Target, UPF0102 protein HOE425_333191 from Hoeflea: MSAGDRLDRKRRSERKGRRAEWFAAMALMLKGYRIVALRYRTPLGEIDIVARKRDLIAFIEVKARRDLASGVDAVSYSAQRRIQAAGELFIGRQPASASLSWRHDIIVVSPWKWPVHLKDAF

Starting nanobody (VHH), numbered sequentially rather than by an antibody scheme: QVQLVESGGGSVQAGGSLRLSCAASGSTSNIGNMGWYRQAPGKQRELVAAINSNGIALYADFVKGRFTISRDNAKNTVYLQMNSLKPEDTAVYYCKADQYDSRDLDRPYPYWGQGTQVTVSS

Predicted starting complex, target first:
């Protein structure tokens, strides 16, 4: 296997991840969410999508899967902690943060199905 | 409608401990995150700790391992064990619970307790 073949597979995987994030964001907007940030980075971690609906902040992890037969791949415990830490930083920077509620969700995107939104997933 | 009642506040010398309790009553189905916030005079209300329905806890940086949040879902009660208390921990401590509408899981209704005073003397 050549280095060019490995690079091409990596680029295809990255494009699939970006398309999944776009579909998840669109599904959220159709549900009445406003997209606040995409790929929100902090020193403590990264959140794929930050979305808001009224006083609810949803921190979204996007999974691009073709098969949900065995269920949704769990977000690892270490990833959960990093995402939650980044969410705390986001919440602490919001005006009137005490009036906000937040939730950690998973959206699973499949090429032939409408995205599945698993609320309060972790 | 959820009603939240805090208890366990009081006065203690620096280095002491207190255990706060918050019991949810009324219509308690679909309670998601529960947590503790505090507000000192002249300051904004700030997050201390939160715990989701699966028992995953989040702590503000200033806690530094001194406080422990826990939750008894059968009693709809959240606890905050506060150890190694410092005078700067003096504040009114508020319990918060988010209850979701059974028909719309994107619509949390935040409920607050009336607060319990914690005073730490040097």
């Amino acid at each position: 296997m050549s280095a060019g073949d490995r690079l091409d597979r990596k680029r295809r995987s990255e494009r699939k991840g970006r398309r999944a994030e776009w579909f998840a964001a669109m599904a959220l907007m159709l549900k009445g969410y406003r997209i606040v940030a995409l790929r929100y980075r902090t020193p403590l971690g990264e959140i794929d999508i930050v979305a808001r609906k009224r006083d609810l902040i949803a921190f979204i992890e996007v999974k691009a899967r073709r098969d949900l037969a065995s269920g949704v791949d769990a977000v690892s415990y270490s990833a959960q902690r990093r995402i939650q830490a980044a969410g705390e930083l986001f919440i602490g920077r919001q005006p009137a943060s005490a009036s906000l509620s937040w939730r950690h969700d998973i959206i699973v995107v499949s090429p032939w199905k409408w995205p599945v939104h698993l609320k309060d997933a972790f | 409608q959820v009603q939240l009642v805090e208890s366990g506040g009081g006065s203690v010398q620096a280095g002491g401990s207190l255990r706060l309790s918050c019991a949810a009553s009324g219509s308690t189905s679909n309670i998601g995150n529960m947590g503790w916030y505090r507000q000192a005079p002249g300051k904004q209300r700030e997050l201390v700790a939160a715990i989701n329905s699966n028992g995953i806890a989040l702590y503000a940086d200033f806690v530094k391992g001194r406080f422990t949040i826990s939750r008894d879902n059968a009693k709809n009660t959240v606890y905050l064990q506060m150890n190694s208390l410092k005078p700067e921990d003096t504040a009114v401590y508020y319990c918060k619970a988010d209850q979701y509408d059974s028909r719309d899981l994107d619509r949390p209704y935040p409920y607050w307790g009336q607060g319990t005073q914690v005073t730490v003397s040097s």

The target site comprises strand residues including Lys53, Leu56 and Ser101 to His104, helical residues including Gln84, Glu88, Ile91 and Ala98, and loop residues including Tyr33, Arg54 and Lys119 to Phe122. All structures and all effects on binding are computed, not measured. Each candidate carries mutations in the nanobody and is compared with the parent, the best design so far.

## Candidate 1

The mutation p.Asp106Asn replaces a CDR3 aspartate that hydrogen-bonds to target Tyr33 and forms salt bridges with target Lys53, Arg103 and Lys119. The candidate is a much poorer predicted binder, with no reliable pose. Asparagine keeps the shape but loses the charge, which this basic pocket probably requires.

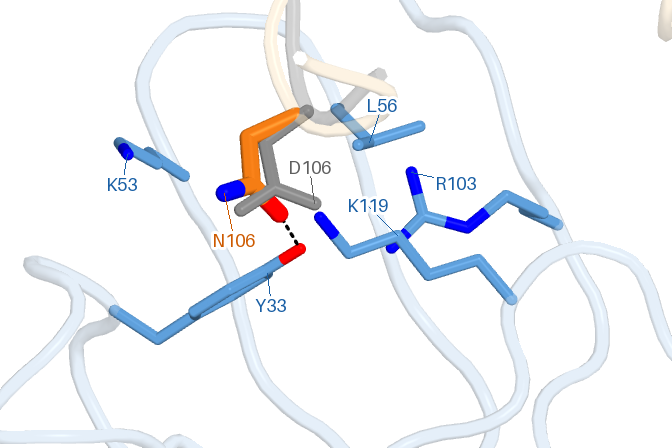
The mutation p.Asp106Asn near target Tyr33, Lys53, Arg103 and Lys119, with the old side chain gray, the new one orange and the target blue. Throughout, dashed lines are the polar contacts of just the one model drawn; the discussion ignores those that don't recur across predictions.

## Candidate 2

In p.Tyr59Arg/p.Lys96Trp/p.Leu105Tyr, the original tyrosine grazes target Glu88, the lysine hydrogen-bonds to the backbone of target Ala98 and Leu100, and the leucine backbone bonds to target Arg103. This candidate is predicted to bind far more weakly. Its placement is uncertain, but tryptophan is unlikely to reproduce the bonds of lysine's amino group.

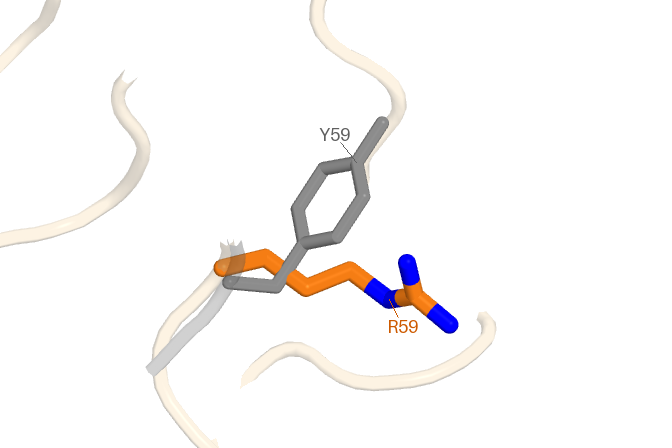
The mutation p.Tyr59Arg overlaid on the parent's pose, with no target residue close enough to draw.

## Candidate 3

The set p.Ser53Asn/p.Asn54Arg/p.Lys96Leu alters two CDR2 residues that brush target Asp120, and the lysine bonded to the target backbone. A weaker binder is expected, and no dependable complex emerges. Leucine's side chain cannot donate hydrogen bonds, a plausible but unisolated cause.

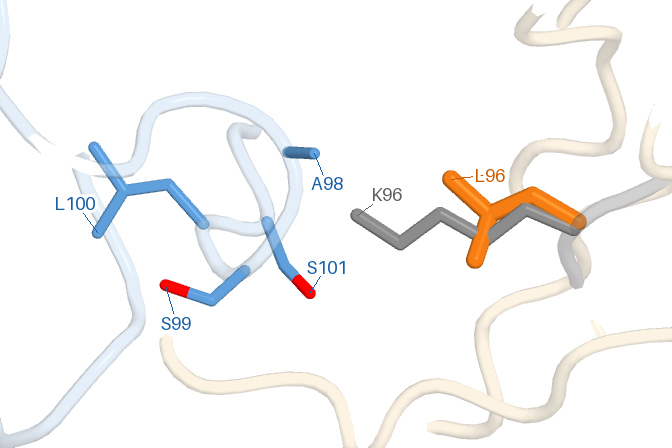
The mutation p.Lys96Leu overlaid on the parent's pose, beside target Ala98 to Ser101.

## Candidate 4

Before p.Ile56Leu/p.Leu58Gly/p.Asp106Leu, binder Ile56 lightly touches target Gln80 and Gln84, Leu58 rests against target Gln84 and Glu88, and Asp106 occupies the basic pocket. The result is a far poorer predicted binder without a settled pose. Losing the aspartate could suffice, judging by candidate 1.

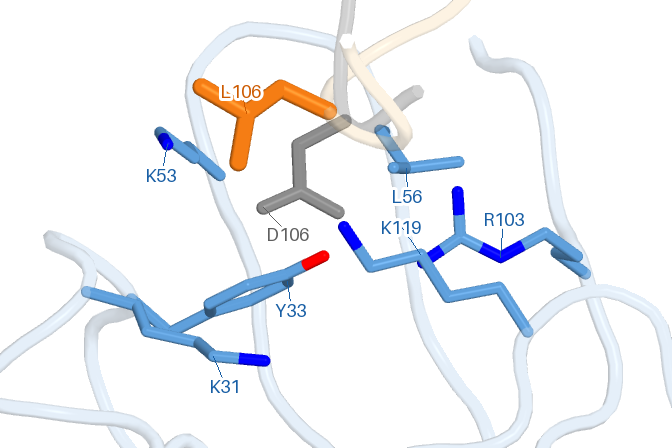
The mutation p.Asp106Leu overlaid on the parent's pose, among target Tyr33, Lys53, Arg103 and Lys119.

## Candidate 5

With p.Asn33Tyr/p.Leu58Lys/p.Tyr100Glu, the residues replaced are a CDR1 asparagine bonded to the backbone of target Trp102, the leucine against the target helix, and a tyrosine lying on target Arg103. The candidate is expected to be a much weaker binder. No trustworthy pose shows which mutation is responsible.

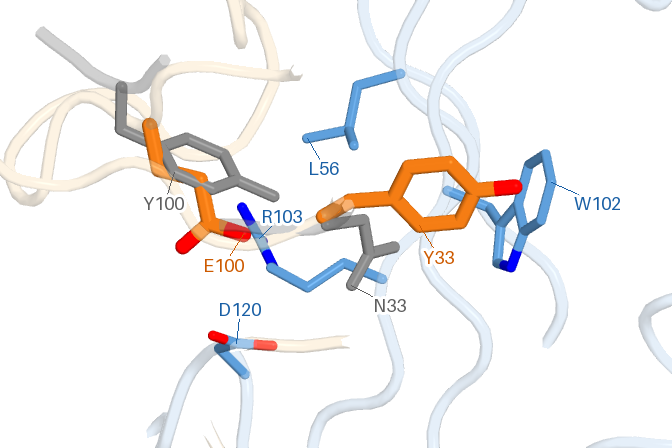
The mutations p.Asn33Tyr/p.Tyr100Glu overlaid on the parent's pose, near target Leu56, Trp102, Arg103 and Asp120.

## Candidate 6

The combination p.Leu58Ile/p.Asp98Lys/p.Arg107His changes the same leucine, an aspartate hydrogen-bonded to target Ser101, and an arginine close to the like-charged target Arg54. It is predicted to bind more weakly, and its contacts are unresolved. Reversing the charge at binder position 98 may outweigh any relief of repulsion.

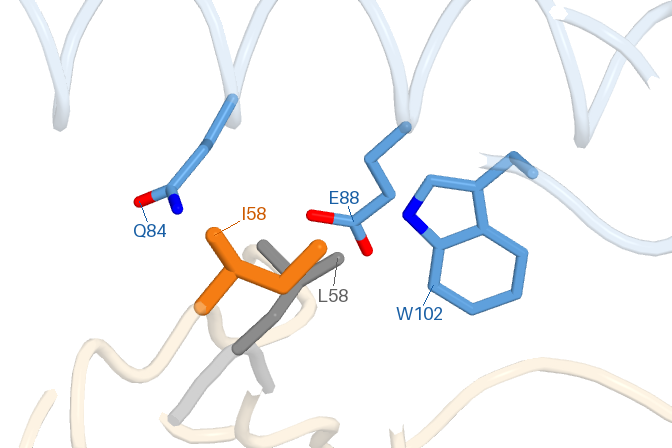
The mutation p.Leu58Ile beside target Gln84, Glu88 and Trp102.

## Candidate 7

In p.Ile56Lys/p.Asp98Leu/p.Asp106Glu, the isoleucine at the interface edge is replaced along with the aspartates facing target Ser101 and the basic pocket. This is a poorer predicted binder, lacking a reliable pose. The loss is smaller than with a neutral residue at 106, consistent with charge mattering, although the accompanying mutations blur the comparison.

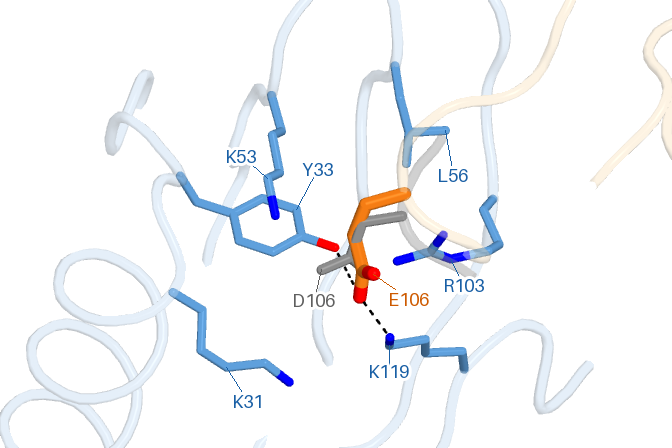
The mutation p.Asp106Glu among target Tyr33, Lys53, Arg103 and Lys119.

## Candidate 8

The set p.Asp101Ser/p.Leu105Arg/p.Asp106Tyr replaces an aspartate with no lasting target contact, the leucine whose backbone meets target Arg103, and the pocket aspartate. A far weaker binder is expected. The complex is ill defined, and the missing charge at 106 is again the likeliest cause.

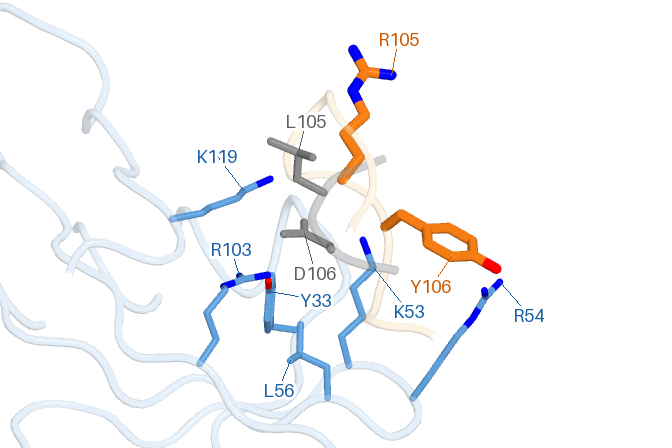
The mutations p.Leu105Arg/p.Asp106Tyr overlaid on the parent's pose, near target Tyr33, Lys53, Arg54, Arg103 and Lys119.

## Candidate 9

The mutations p.Leu58Arg/p.Leu105Pro/p.Asp106Leu affect the helix contact, the backbone bond to target Arg103 and the pocket salt bridges. The candidate is predicted to bind much more weakly and finds no convincing position. Besides the lost negative charge, proline lacks a backbone NH and may distort the loop.

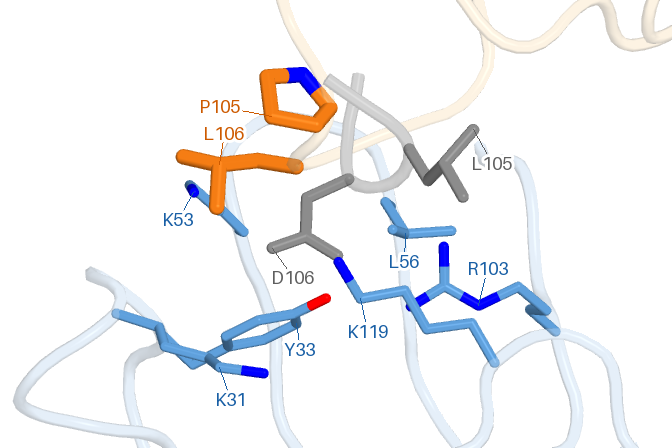
The mutations p.Leu105Pro/p.Asp106Leu overlaid on the parent's pose, near target Tyr33, Lys53, Arg103 and Lys119.

## Candidate 10

In p.Ile56Val/p.Asp98Asn/p.Pro108Ser, the original residues respectively skim target Gln80 and Gln84, bond to target Ser101, and lie against target Leu56 and Ser101. The candidate is a poorer predicted binder, again without a credible pose. Every mutation of binder Asp98 has accompanied a loss, but none was made alone.

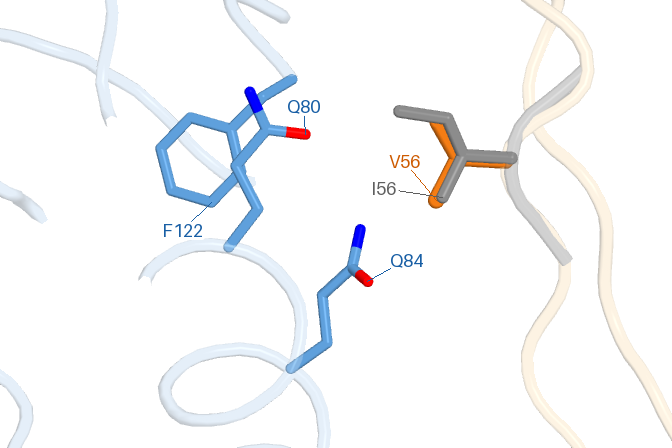
The mutation p.Ile56Val overlaid on the parent's pose, near target Gln80, Gln84 and Phe122.

## Candidate 11

The mutation p.Ile56Ser replaces the CDR2 isoleucine that makes only glancing contact with target Gln80 and Gln84. The candidate is predicted to bind far more tightly and becomes the parent. Ser56 touches and hydrogen-bonds to target Gln84. Binder Asn33 and Asn52 now rest on target Trp102, Asn54 bonds to the backbone of target Asp120, and Asp61 no longer sits near the like-charged target Glu88. A small polar side chain probably lets CDR2 settle closer.

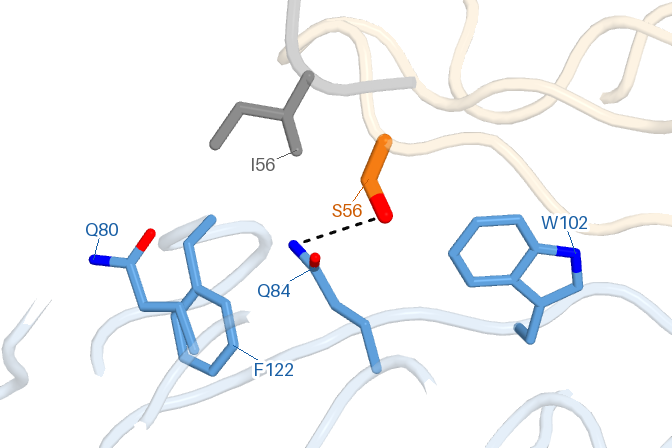
The mutation p.Ile56Ser near target Gln80, Gln84, Trp102 and Phe122.

## Candidate 12

The mutation p.Asn33Leu replaces an asparagine that now lies against target Trp102 and hydrogen-bonds to it, backbone included. The result is a much poorer predicted binder. Leucine contacts target Ser101 and Trp102 without those bonds. Binder Tyr37 gains a bond to the backbone of target Ala98, but CDR2 loses its bonds to target Gln84, Glu88 and Phe122. The small amide appears to help seat the neighboring loop.

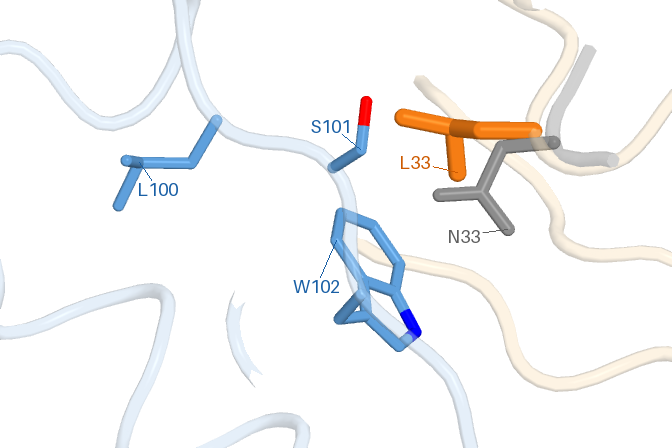
The mutation p.Asn33Leu beside target Leu100, Ser101 and Trp102.

## Candidate 13

With p.Asn33Phe, an aromatic ring replaces the same partner of target Trp102. A much weaker binder is expected, and no reliable pose is found. The ring cannot supply the amide's hydrogen bonds and may crowd the target strand.

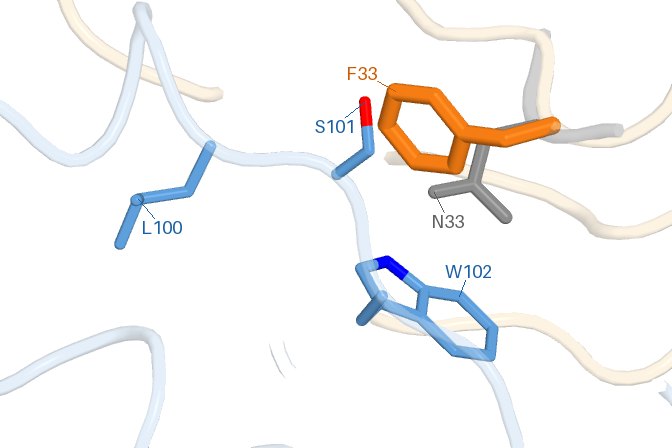
The mutation p.Asn33Phe beside target Leu100, Ser101 and Trp102.

## Candidate 14

The mutation p.Asn54His changes a residue that bonds to the backbone of target Asp120 and touches target Phe122. Predicted binding is essentially unchanged, so the parent stays. Histidine keeps the bond and spreads across target Asp120, Ala121 and Phe122, while binder Ala50 replaces Asn52 against target Trp102. The wider contact seems to add little.

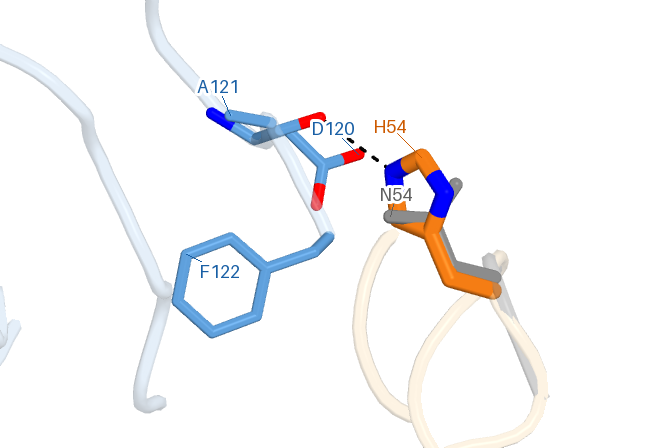
The mutation p.Asn54His beside target Asp120, Ala121 and Phe122.

## Candidate 15

The set p.Asn54His/p.Ala57Thr/p.Leu105Arg repeats that mutation and replaces an alanine grazing target Glu88 and the leucine whose backbone bonds to target Arg103. This is a better predicted binder and becomes the parent. His54 behaves as before, and Arg105 keeps the backbone bond. Thr57 hydrogen-bonds to target Gln84, partly through its own backbone, while Ser56 leaves that glutamine and joins Ala50 against target Trp102. The threonine bonds are a plausible source of the gain, but no candidate isolates them.

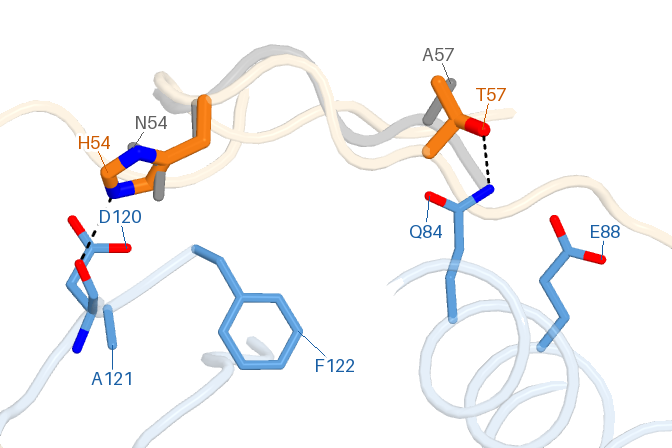
The mutations p.Asn54His/p.Ala57Thr near target Gln84, Glu88 and Asp120 to Phe122.

## Candidate 16

The mutation p.Asn33Trp again replaces the asparagine bonded to target Trp102. The candidate is predicted to bind far more weakly. Tryptophan retains contact and a bond to that residue's backbone, but binder Asn52 and Ser56 come away from it. Thr57 loses its backbone bond to target Gln84, although Ser56 bonds there again. The bulky ring probably displaces CDR2.

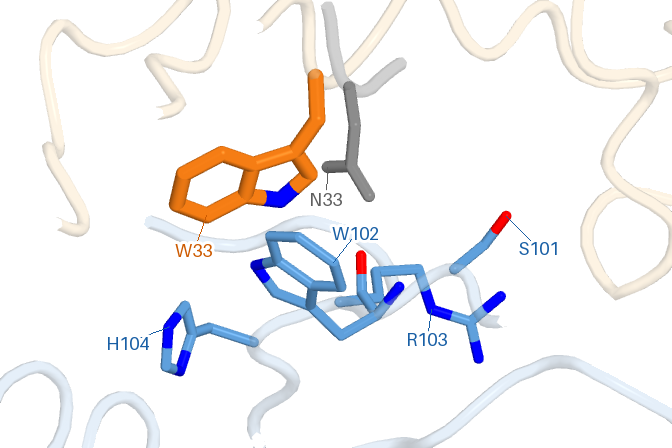
The mutation p.Asn33Trp beside target Ser101 to His104.

## Candidate 17

The mutation p.Leu58Ser shortens a side chain now resting on target Glu88, Ile91 and Trp102. The candidate is a comparable predicted binder and is not carried forward. Serine touches only Glu88, and binder Asn33 and Asn52 lose contacts with target Trp102. In possible compensation, binder Leu47 meets that tryptophan and Ser56 bonds to target Gln84.

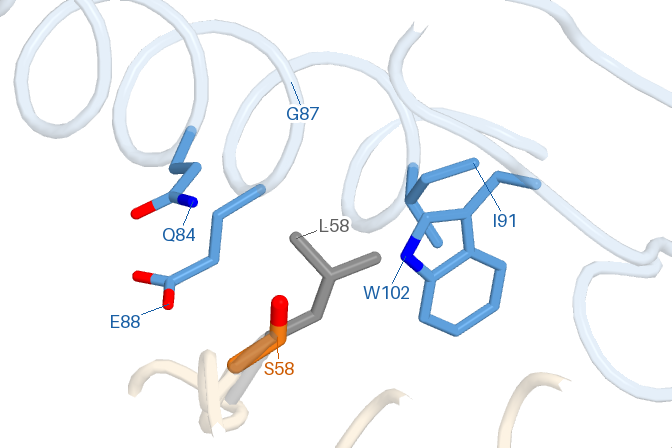
The mutation p.Leu58Ser near target Gln84, Glu88, Ile91 and Trp102.

## Final design

The best design is candidate 15, carrying p.Asn54His/p.Ile56Ser/p.Ala57Thr/p.Leu105Arg. It has a confidently modelled interface and is expected to be a far stronger binder than the starting nanobody.

Final sequence: QVQLVESGGGSVQAGGSLRLSCAASGSTSNIGNMGWYRQAPGKQRELVAAINSHGSTLYADFVKGRFTISRDNAKNTVYLQMNSLKPEDTAVYYCKADQYDSRDRDRPYPYWGQGTQVTVSS

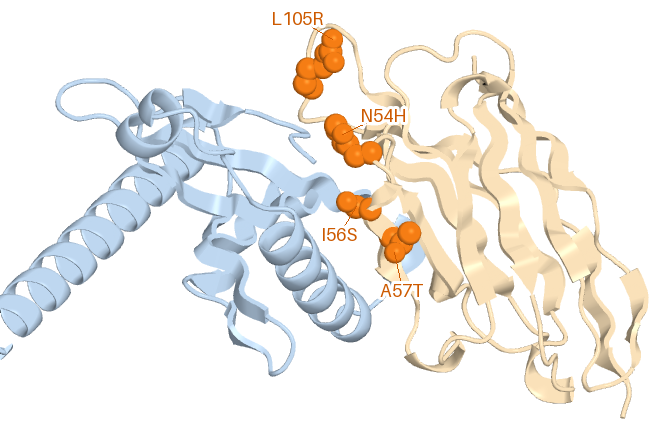
The final complex, with the target pale blue, the binder pale orange and the mutated side chains as orange spheres.

The predictions favor aspartate at binder position 106, facing target Lys53, Arg103 and Lys119, and asparagine at 33, bonded to target Trp102. In CDR2 they favor a small polar serine at 56 and, less certainly, threonine at 57 to bond with target Gln84. Binder Lys96 and Asp98, which hydrogen-bond to the target stretch from Ala98 to Ser101, seem worth keeping, although neither was changed alone.

Other binder positions are more tolerant: 54 accepts asparagine or histidine, 58 leucine or serine, and 105, which bonds through its backbone, leucine or arginine. The changes to avoid are a neutral residue at 106, a hydrophobic or aromatic one at 33 and, probably, a return to bulk at 56.